Substitutions in a minibinder against a LytTR-type domain

The binder covers a surface made mostly of strands and their connecting loops on an HTH LytTR-type domain-containing protein from Ligilactobacillus. This surface combines exposed aromatic rings, small nonpolar patches and positively charged side chains. The structures and outcomes described here are predictions from a structural model, and none has been verified by experiment.

Target sequence: MKYQFKADSGVNETNVLITAQTKNHEVDEIERALEKIQEGSQIITINVHQAVYRIHFNEIIFVDVWGDYTTIHLLERNFKIHQPLHKIEEQLQDDRFVRGSRSLILNLDFVEKFRSSFSGTYLVEMANHQKVAISRRYWKKVKERVFQK

Starting binder sequence: DDGEEEHEFREFKEFILELMETFQRHHGLDFPPPSDRVLRDFFRRNKGNDGAPSNRQLEDFFMALYRAAQ

Co-folded model of the target and the binder:
Amino acid sequence: MKYQFKADSGVNETNVLITAQTKNHEVDEIERALEKIQEGSQIITINVHQAVYRIHFNEIIFVDVWGDYTTIHLLERNFKIHQPLHKIEEQLQDDRFVRGSRSLILNLDFVEKFRSSFSGTYLVEMANHQKVAISRRYWKKVKERVFQK
Amino acid sequence: DDGEEEHEFREFKEFILELMETFQRHHGLDFPPPSDRVLRDFFRRNKGNDGAPSNRQLEDFFMALYRAAQ
């Protein structure tokens, strides 16, 4: 595959032209990548009572479960919902989010520090000054994401 | 042996007190930290489990502290 960029001050938007002999697998892969760029919104949609909220991924610090409620934590407010954590996890398909326990999803962009603690757990201080626990079972995956291994 | 158990208890205490702050903020509750005697009792009960207390066990413990303080 060959590609080239040409600046043109006369255009109002970026144009992409794919020239190929046939629409093959390589063209299909390029089109999928372009569609993903055009769909670049990083938003979760939740229902709270009679309202629908659209929350950008960069606003979410962490998501946890206490009792029957899942809480989505933002800097200035929280959303408490009855949706199970795995349903929230399915909507948060982005490398910044990692499962920290059966009860925790954290946004790695908001982690300030990790500290080893009781029984192989890790205590994590988040940007909103709250502390959450990563269980021993989940630490390996979190460590891989943080240290790119 | 006794030194190892005391080290484990200190780690357990720190773990519980740190998560207590998160629990209090999450539920909007204010209550004093447990005594060492209460913490050692919880520590001993947890020795029957592999690992740290679950969020359910933590919630039950913290709610009991809150109710006792009322």
């Amino acid at each position: 595959m060959k590609y080239q960029f040409k600046a043109d001050s006369g255009v109002n938007e970026t144009n992409v032209l794919i020239t190929a002999q046939t629409k093959n697998h390589e063209v299909d892969e390029i089109e999928r990548a372009l569609e993903k760029i055009q769909e670049g919104s990083q938003i979760i949609t939740i229902n709270v009572h009679q309202a629908v909220y659209r929350i950008h991924f960069n606003e979410i610090i962490f998501v946890d479960v206490w009792g029957d409620y899942t809480t989505i934590h933002l800097l200035e407010r929280n959303f408490k919902i009855h949706q199970p954590l795995h349903k929230i996890e399915e909507q948060l398909q982005d490398d910044r989010f990692v499962r920290g326990s059966r009860s925790l999803i954290l946004n790695l962009d908001f982690v300030e520090k990790f500290r080893s603690s009781f029984s192989g757990t890790y205590l994590v201080e988040m940007a909103n000054h709250q502390k959450v626990a990563i269980s021993r079972r989940y630490w390996k995956k979190v460590k891989e994401r943080v240290f790119q291994k | 042996d006794d030194g190892e158990e005391e080290h484990e208890f200190r780690e357990f205490k720190e773990f519980i007190l740190e998560l207590m702050e998160t629990f209090q903020r999450h539920h909007g509750l204010d209550f004093p930290p447990p005594s060492d005697r209460v913490l050692r009792d919880f520590f001993r009960r947890n020795k029957g489990n592999d690992g740290a207390p679950s969020n359910r066990q933590l919630e039950d413990f913290f709610m009991a502290l809150y109710r006792a303080a009322q």

The binder is a helical chain of 70 residues. Its first helix runs past the target's F118, R115, L123 and K131 and reaches W66, which its third helix also meets. Each step makes one or more substitutions in the baseline, meaning the best design so far, and is judged against it. Substituted positions always belong to the binder.

Step 1. Q: In the first helix, E14 forms a salt bridge with the target's R115. In the third, E59 lies against the target's W66 and hydrogen-bonds to the backbone of G67. What does E14F+E59D do? A: It scores level with the baseline and is not kept. F14 rests on the target's R115 and L123, while the shorter D59 keeps W66 but loses the hydrogen bond. Neighboring contacts also shift, and new packing may offset the lost polar bonds.

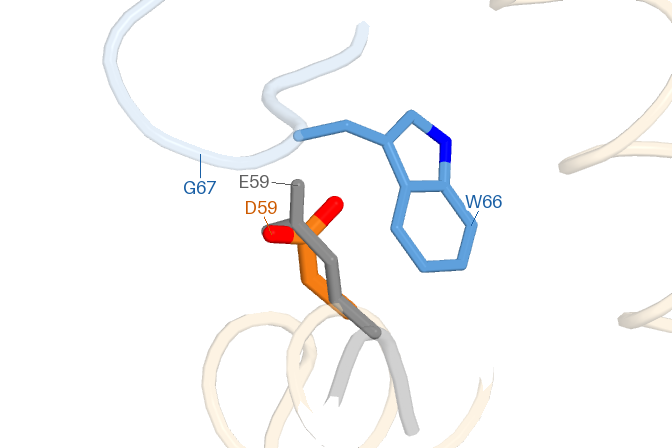
E59D beside the target's W66 and G67, with the old side chain in gray, the new one in orange and target residues in blue. Only one of the repeated predictions is pictured each time, with dashes for its possible hydrogen bonds; the text counts only contacts that most of the models share.

Step 2. Q: E18, in the first helix, makes salt bridges with the target's R115 and K131 and presses against L123 and K131. How does E18A fare? A: It is expected to be a stronger binder and becomes the baseline. Alanine gives up the salt bridges but still touches L123 and K131, and the binder's H26 gains contact with the target's K80. Holding a charged group against a leucine may cost more in lost hydration than the bridges repay, so a small nonpolar residue plausibly fits better.

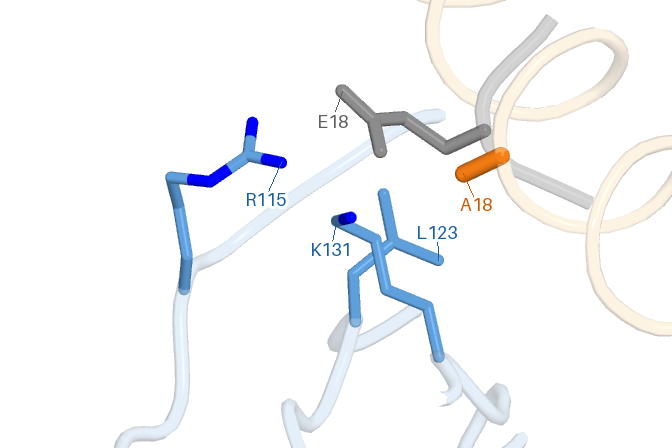
E18A with the target's R115, L123 and K131.

Step 3. Q: R56 lies in the third helix and has no lasting contact with the target. What follows from R56S? A: The prediction hardly moves, and the baseline stays. Serine makes no lasting contact either, which suggests that the arginine's length and charge contribute little to the interface.

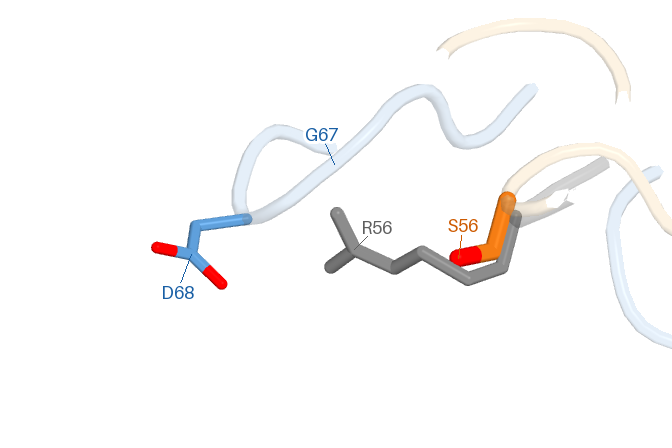
R56S near the target's G67 and D68.

Step 4. Q: F15, in the first helix, sits against the target's F118, T121 and A133. N55, in the third, hydrogen-bonds to the backbone of the target's V65 and touches W66 and S103. What comes of F15Q+N55I? A: The pair scores far below the baseline and is dropped. The model cannot place this binder reliably, so its contacts are unknown. Glutamine brings a polar amide to a largely nonpolar patch, and isoleucine has no side-chain group for hydrogen bonding. Either could be responsible.

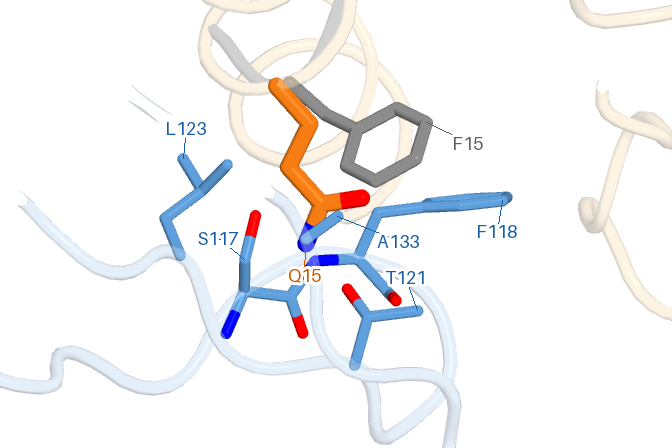
F15Q, with the variant laid onto the earlier design's pose, beside the target's S117, F118, T121, L123 and A133.

Step 5. Q: G51, in the loop before the third helix, only grazes the target's F118, S119 and R136. What is the effect of G51A? A: The two designs score alike, so glycine remains. Alanine brushes F118 and S119, while the binder's D50 loses its salt bridge with the target's R136 and H26 loses contact with the target's K80. The loop appears to accommodate a methyl group without benefiting from it.

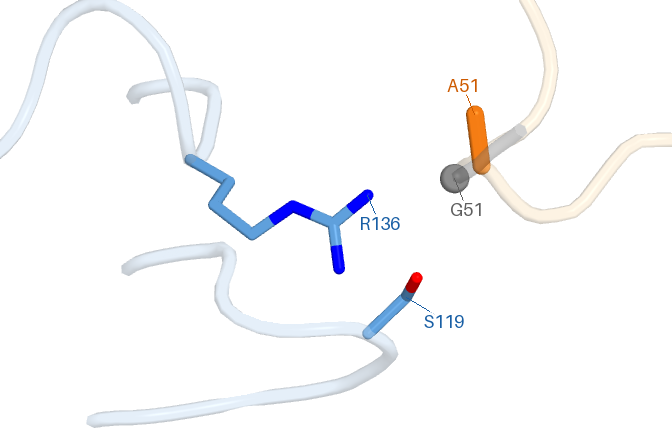
G51A with the target's S119 and R136.

Step 6. Q: F23, in the first helix, rests against the target's W66. How does F23V compare? A: A weaker binder is expected, and the substitution is discarded. Valine still reaches W66, but the binder's R25 loses its hydrogen bond to the backbone of the target's N128, and H26 again leaves K80. A small branched side chain probably covers the broad tryptophan ring less well than phenylalanine does, and valine is also less comfortable in a helix.

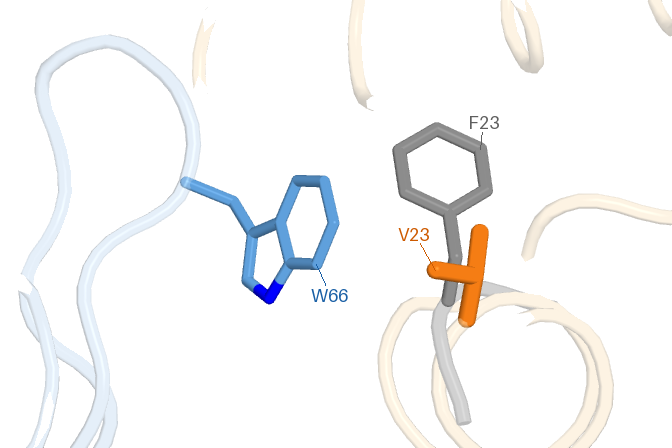
F23V against the target's W66.

Step 7. Q: In the third helix, N55 bonds to the backbone of the target's V65 and touches W66 and S103, while L58 also leans on W66. What happens with N55L+L58F? A: This variant is expected to be a much weaker binder and is set aside. No dependable binding arrangement emerges. As in step 4, position 55 loses its amide, which points toward the backbone hydrogen bond. However, the larger F58 could also crowd W66, and neither step changes N55 alone.

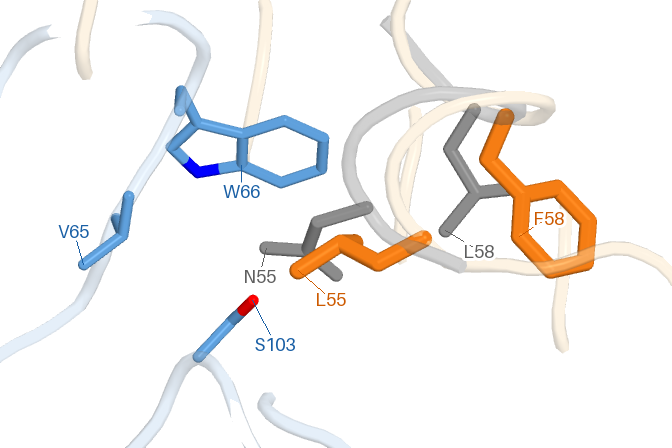
N55L+L58F, with the variant laid onto the earlier design's pose, beside the target's V65, W66 and S103.

Step 8. Q: E8 and E11, early in the first helix, both lie against the target's F118. What does E8M+E11P do? A: It scores well below the baseline, a large loss, and is not kept. M8 makes only glancing contact with F118, while P11 still rests on it. Proline lacks the backbone NH that a helix uses for hydrogen bonding, so it may distort this stretch, although the methionine could share the blame.

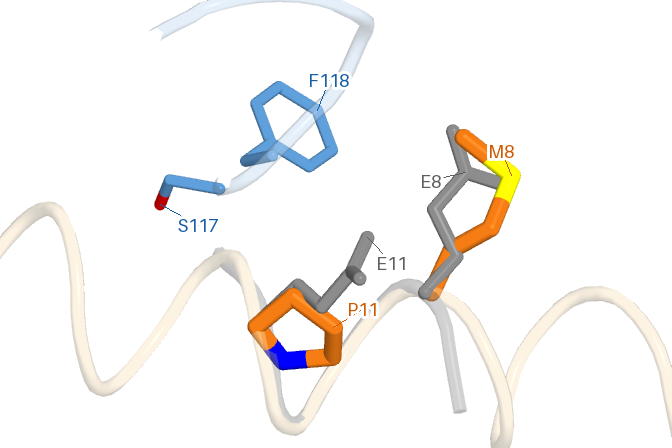
E8M+E11P with the target's S117 and F118.

Step 9. Q: N55, in the third helix, still has its hydrogen bond to the backbone of the target's V65 and its contacts with W66 and S103. How does N55Q fare? A: It scores about even with the baseline, which keeps asparagine. Glutamine preserves all of these interactions, though the binder's E8 leaves the target's F118 and R25 loses its bond to the target's N128. Set beside steps 4 and 7, this suggests that the amide matters more than the exact length of the side chain.

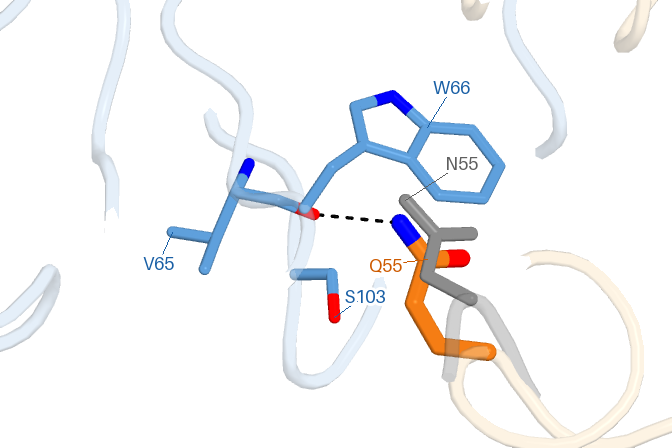
N55Q with the target's V65, W66 and S103.

Step 10. Q: The binder's F62, in the third helix, touches the target's W66. What is the result of F62Y? A: Predicted binding is essentially unchanged, and phenylalanine stays. Tyrosine meets W66 too, and its hydroxyl finds no new partner on the target. The ring that the two residues share presumably supplies the contact.

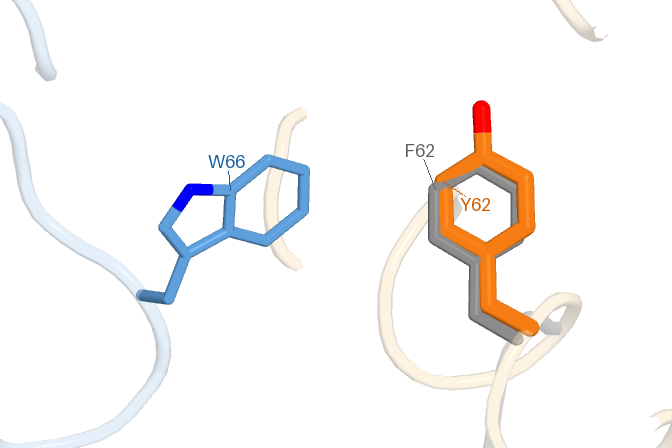
F62Y against the target's W66.

Step 11. Q: In the first helix, E11 lies on the target's F118 and E14 pairs with the target's R115. What comes of E11F+E14W? A: A far weaker binder is expected, so the baseline stands. The model finds no convincing placement for it. Since the variant in step 1 gives up the E14 salt bridge without harm, that loss alone is an unlikely explanation. Two large rings a helical turn apart may be too bulky here, but their effects cannot be separated.

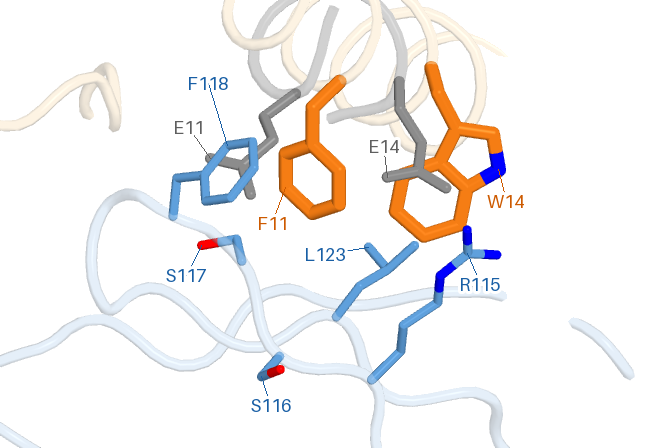
E11F+E14W with the target's R115, S116, S117, F118 and L123.

Step 12. Q: In the first helix, F15 contacts the target's F118, T121 and A133, and H27 touches the target's W66. How does F15M+H27S compare? A: It scores above the baseline and takes its place. Of those partners M15 keeps only F118, and S27 has no lasting target contact. The binder's E11 gains the target's S117, while E8 and A52 leave F118. These contacts do not readily explain the gain. Flexible, nonpolar methionine may let the helix settle better, or serine may relieve crowding near W66, but neither is tested alone.

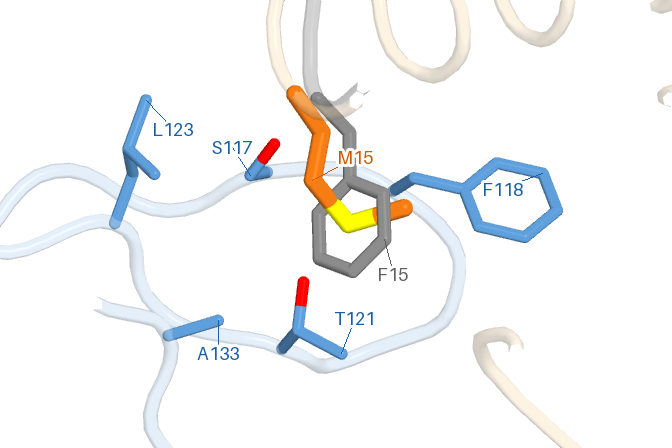
F15M with the target's S117, F118, T121, L123 and A133.

Step 13. Q: E59, in the third helix, lies against the target's W66 and hydrogen-bonds to the backbone of G67. What does E59H do? A: It scores neither above nor below the new baseline to any real degree, and is not adopted. Histidine touches both W66 and G67 without forming the hydrogen bond. Together with step 1, this suggests that the bond is dispensable while contact with W66 remains.

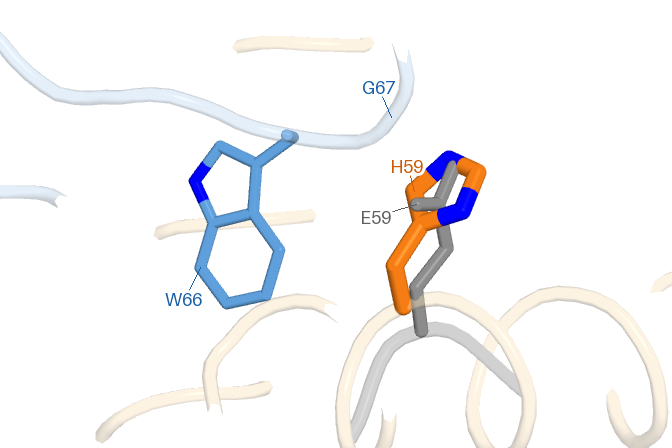
E59H with the target's W66 and G67.

Step 14. Q: Q57, in the third helix, makes no persistent contact with the target. What follows from Q57E? A: Expected binding stays about the same, and so glutamine is retained. Glutamate also stays clear of the target, so its added charge probably has little to act on.

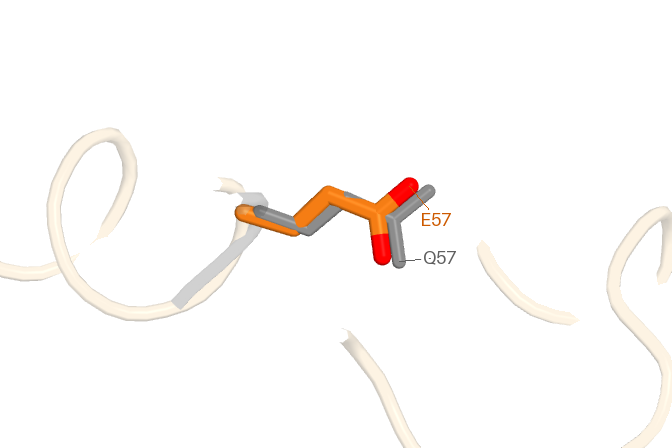
Q57E, with no target residue close enough to be drawn.

Step 15. Q: N46, in the second helix, just brushes the target's F118. N55, in the third, bonds to the backbone of the target's V65 and touches W66 and S103. How does N46P+N55Q fare? A: The pair ties with the baseline and is not carried forward. P46 has no lasting target contact, and Q55 again preserves the interactions of asparagine. The binder's K47 now meets the target's F118, the backbone of G51 bonds to the target's S119, and D50 trades its salt bridge with the target's R136 for a hydrogen bond to S135. This region seems able to rearrange at little net cost.

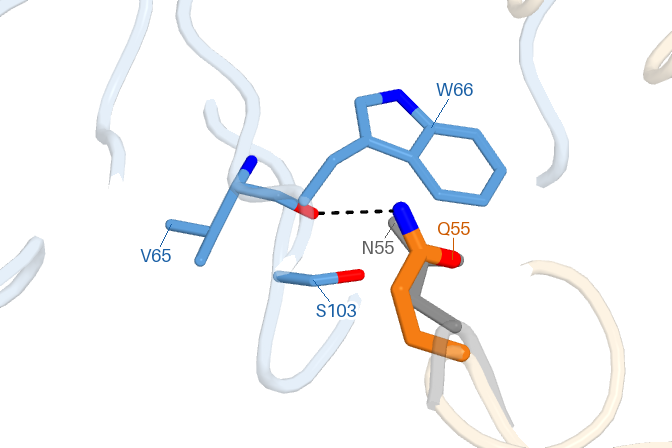
N55Q beside the target's V65, W66 and S103.

Step 16. Q: In the baseline, K47 of the second helix has no regular partner on the target. What is the effect of K47L? A: The variant scores much like the baseline, which keeps lysine. Leucine finds no partner either, and a nonpolar side chain is unlikely to help unless it has a surface to cover.

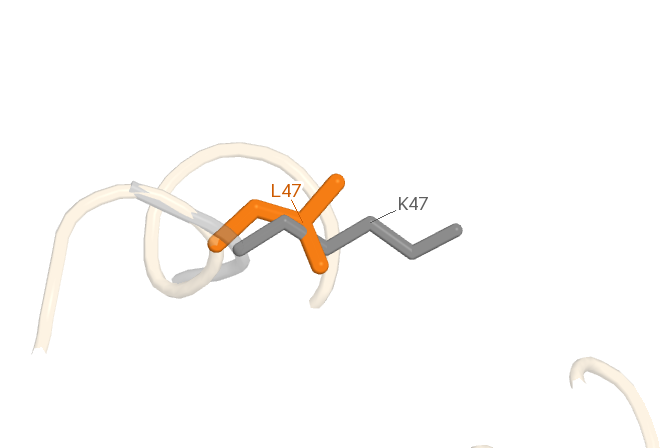
K47L, with no target residue near enough to be shown.

Step 17. Q: H7, in the first helix, has no sustained target contact, while E59, in the third, touches the target's W66 and bonds to the backbone of G67. What comes of H7R+E59H? A: No real change in binding is predicted, and neither substitution is kept. R7 stays off the target, and H59 rests on W66 and G67 as in step 13. Since E59H alone is neutral, H7R probably is as well.

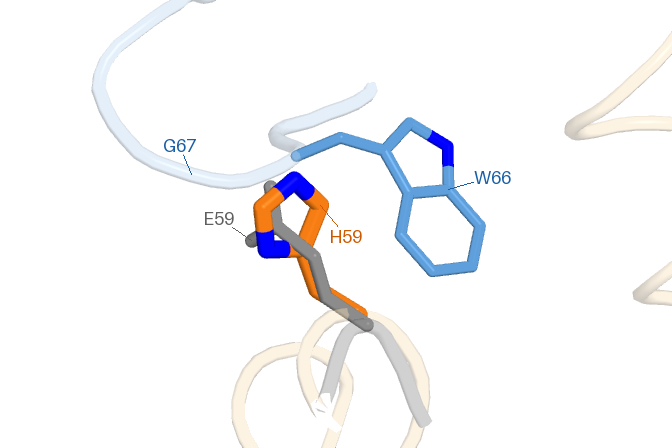
E59H beside the target's W66 and G67.

Step 18. Q: In the first helix, E11 touches the target's S117 and F118, and R25 lies against the target's Q130. What does E11P+R25E do? A: It scores below the baseline and is dropped. P11 keeps F118 but loses S117, while E25 still meets Q130. Both variants carrying E11P lose ground, which fits the idea that proline disturbs the helix, although the charge reversal at position 25 may contribute here.

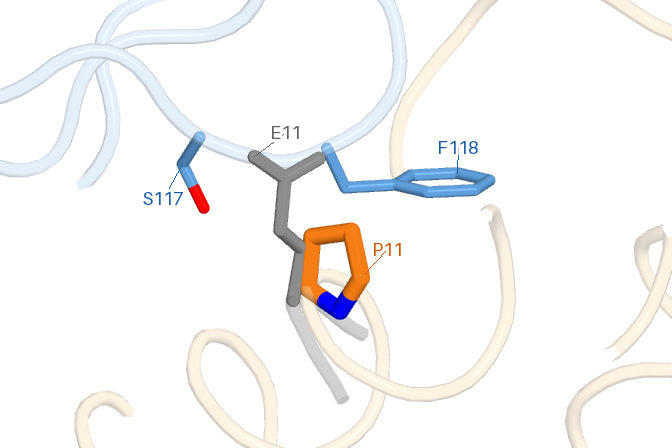
E11P with the target's S117 and F118.

The best design is the baseline set in step 12, which carries F15M+E18A+H27S. It scores far above the starting design, and its interface is predicted with confidence.

Final binder sequence: DDGEEEHEFREFKEMILALMETFQRHSGLDFPPPSDRVLRDFFRRNKGNDGAPSNRQLEDFFMALYRAAQ

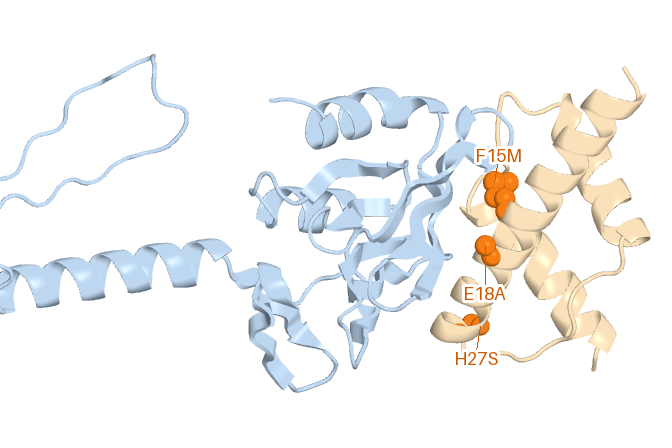
The whole final complex, with the target in pale blue, the binder in pale orange and the side chains that differ from the start as orange spheres.

The predictions favor a binder that covers two aromatic residues of the target, W66 and F118. Around W66 sit the binder's F23, L58, E59 and F62. A large ring is preferred to valine at position 23, either phenylalanine or tyrosine serves at 62, and 59 accepts histidine. Beside them, position 55 appears to need an amide, asparagine or glutamine, that can bond to the backbone of the target's V65. The target's F118 is covered by the binder's E11, F12, M15 and F43, with methionine at 15 favored in combination with serine at 27.

Between these sites, the predictions favor small, nonpolar alanine over glutamate at position 18, against the target's L123 and K131. The binder's L19 lies on the target's V132 and A133, T22 bonds to the backbone of the target's K131, and H26 bonds to the target's H73 and Q130, though none of these binder positions is varied. Substitutions away from the interface offer little.

The changes to avoid, on these predictions, are valine at 23 and, with less certainty because they occur only in pairs of substitutions, proline at 11, bulky rings at both 11 and 14, and a nonpolar residue at 55. Glutamine at 15 and phenylalanine at 58 remain suspect as well.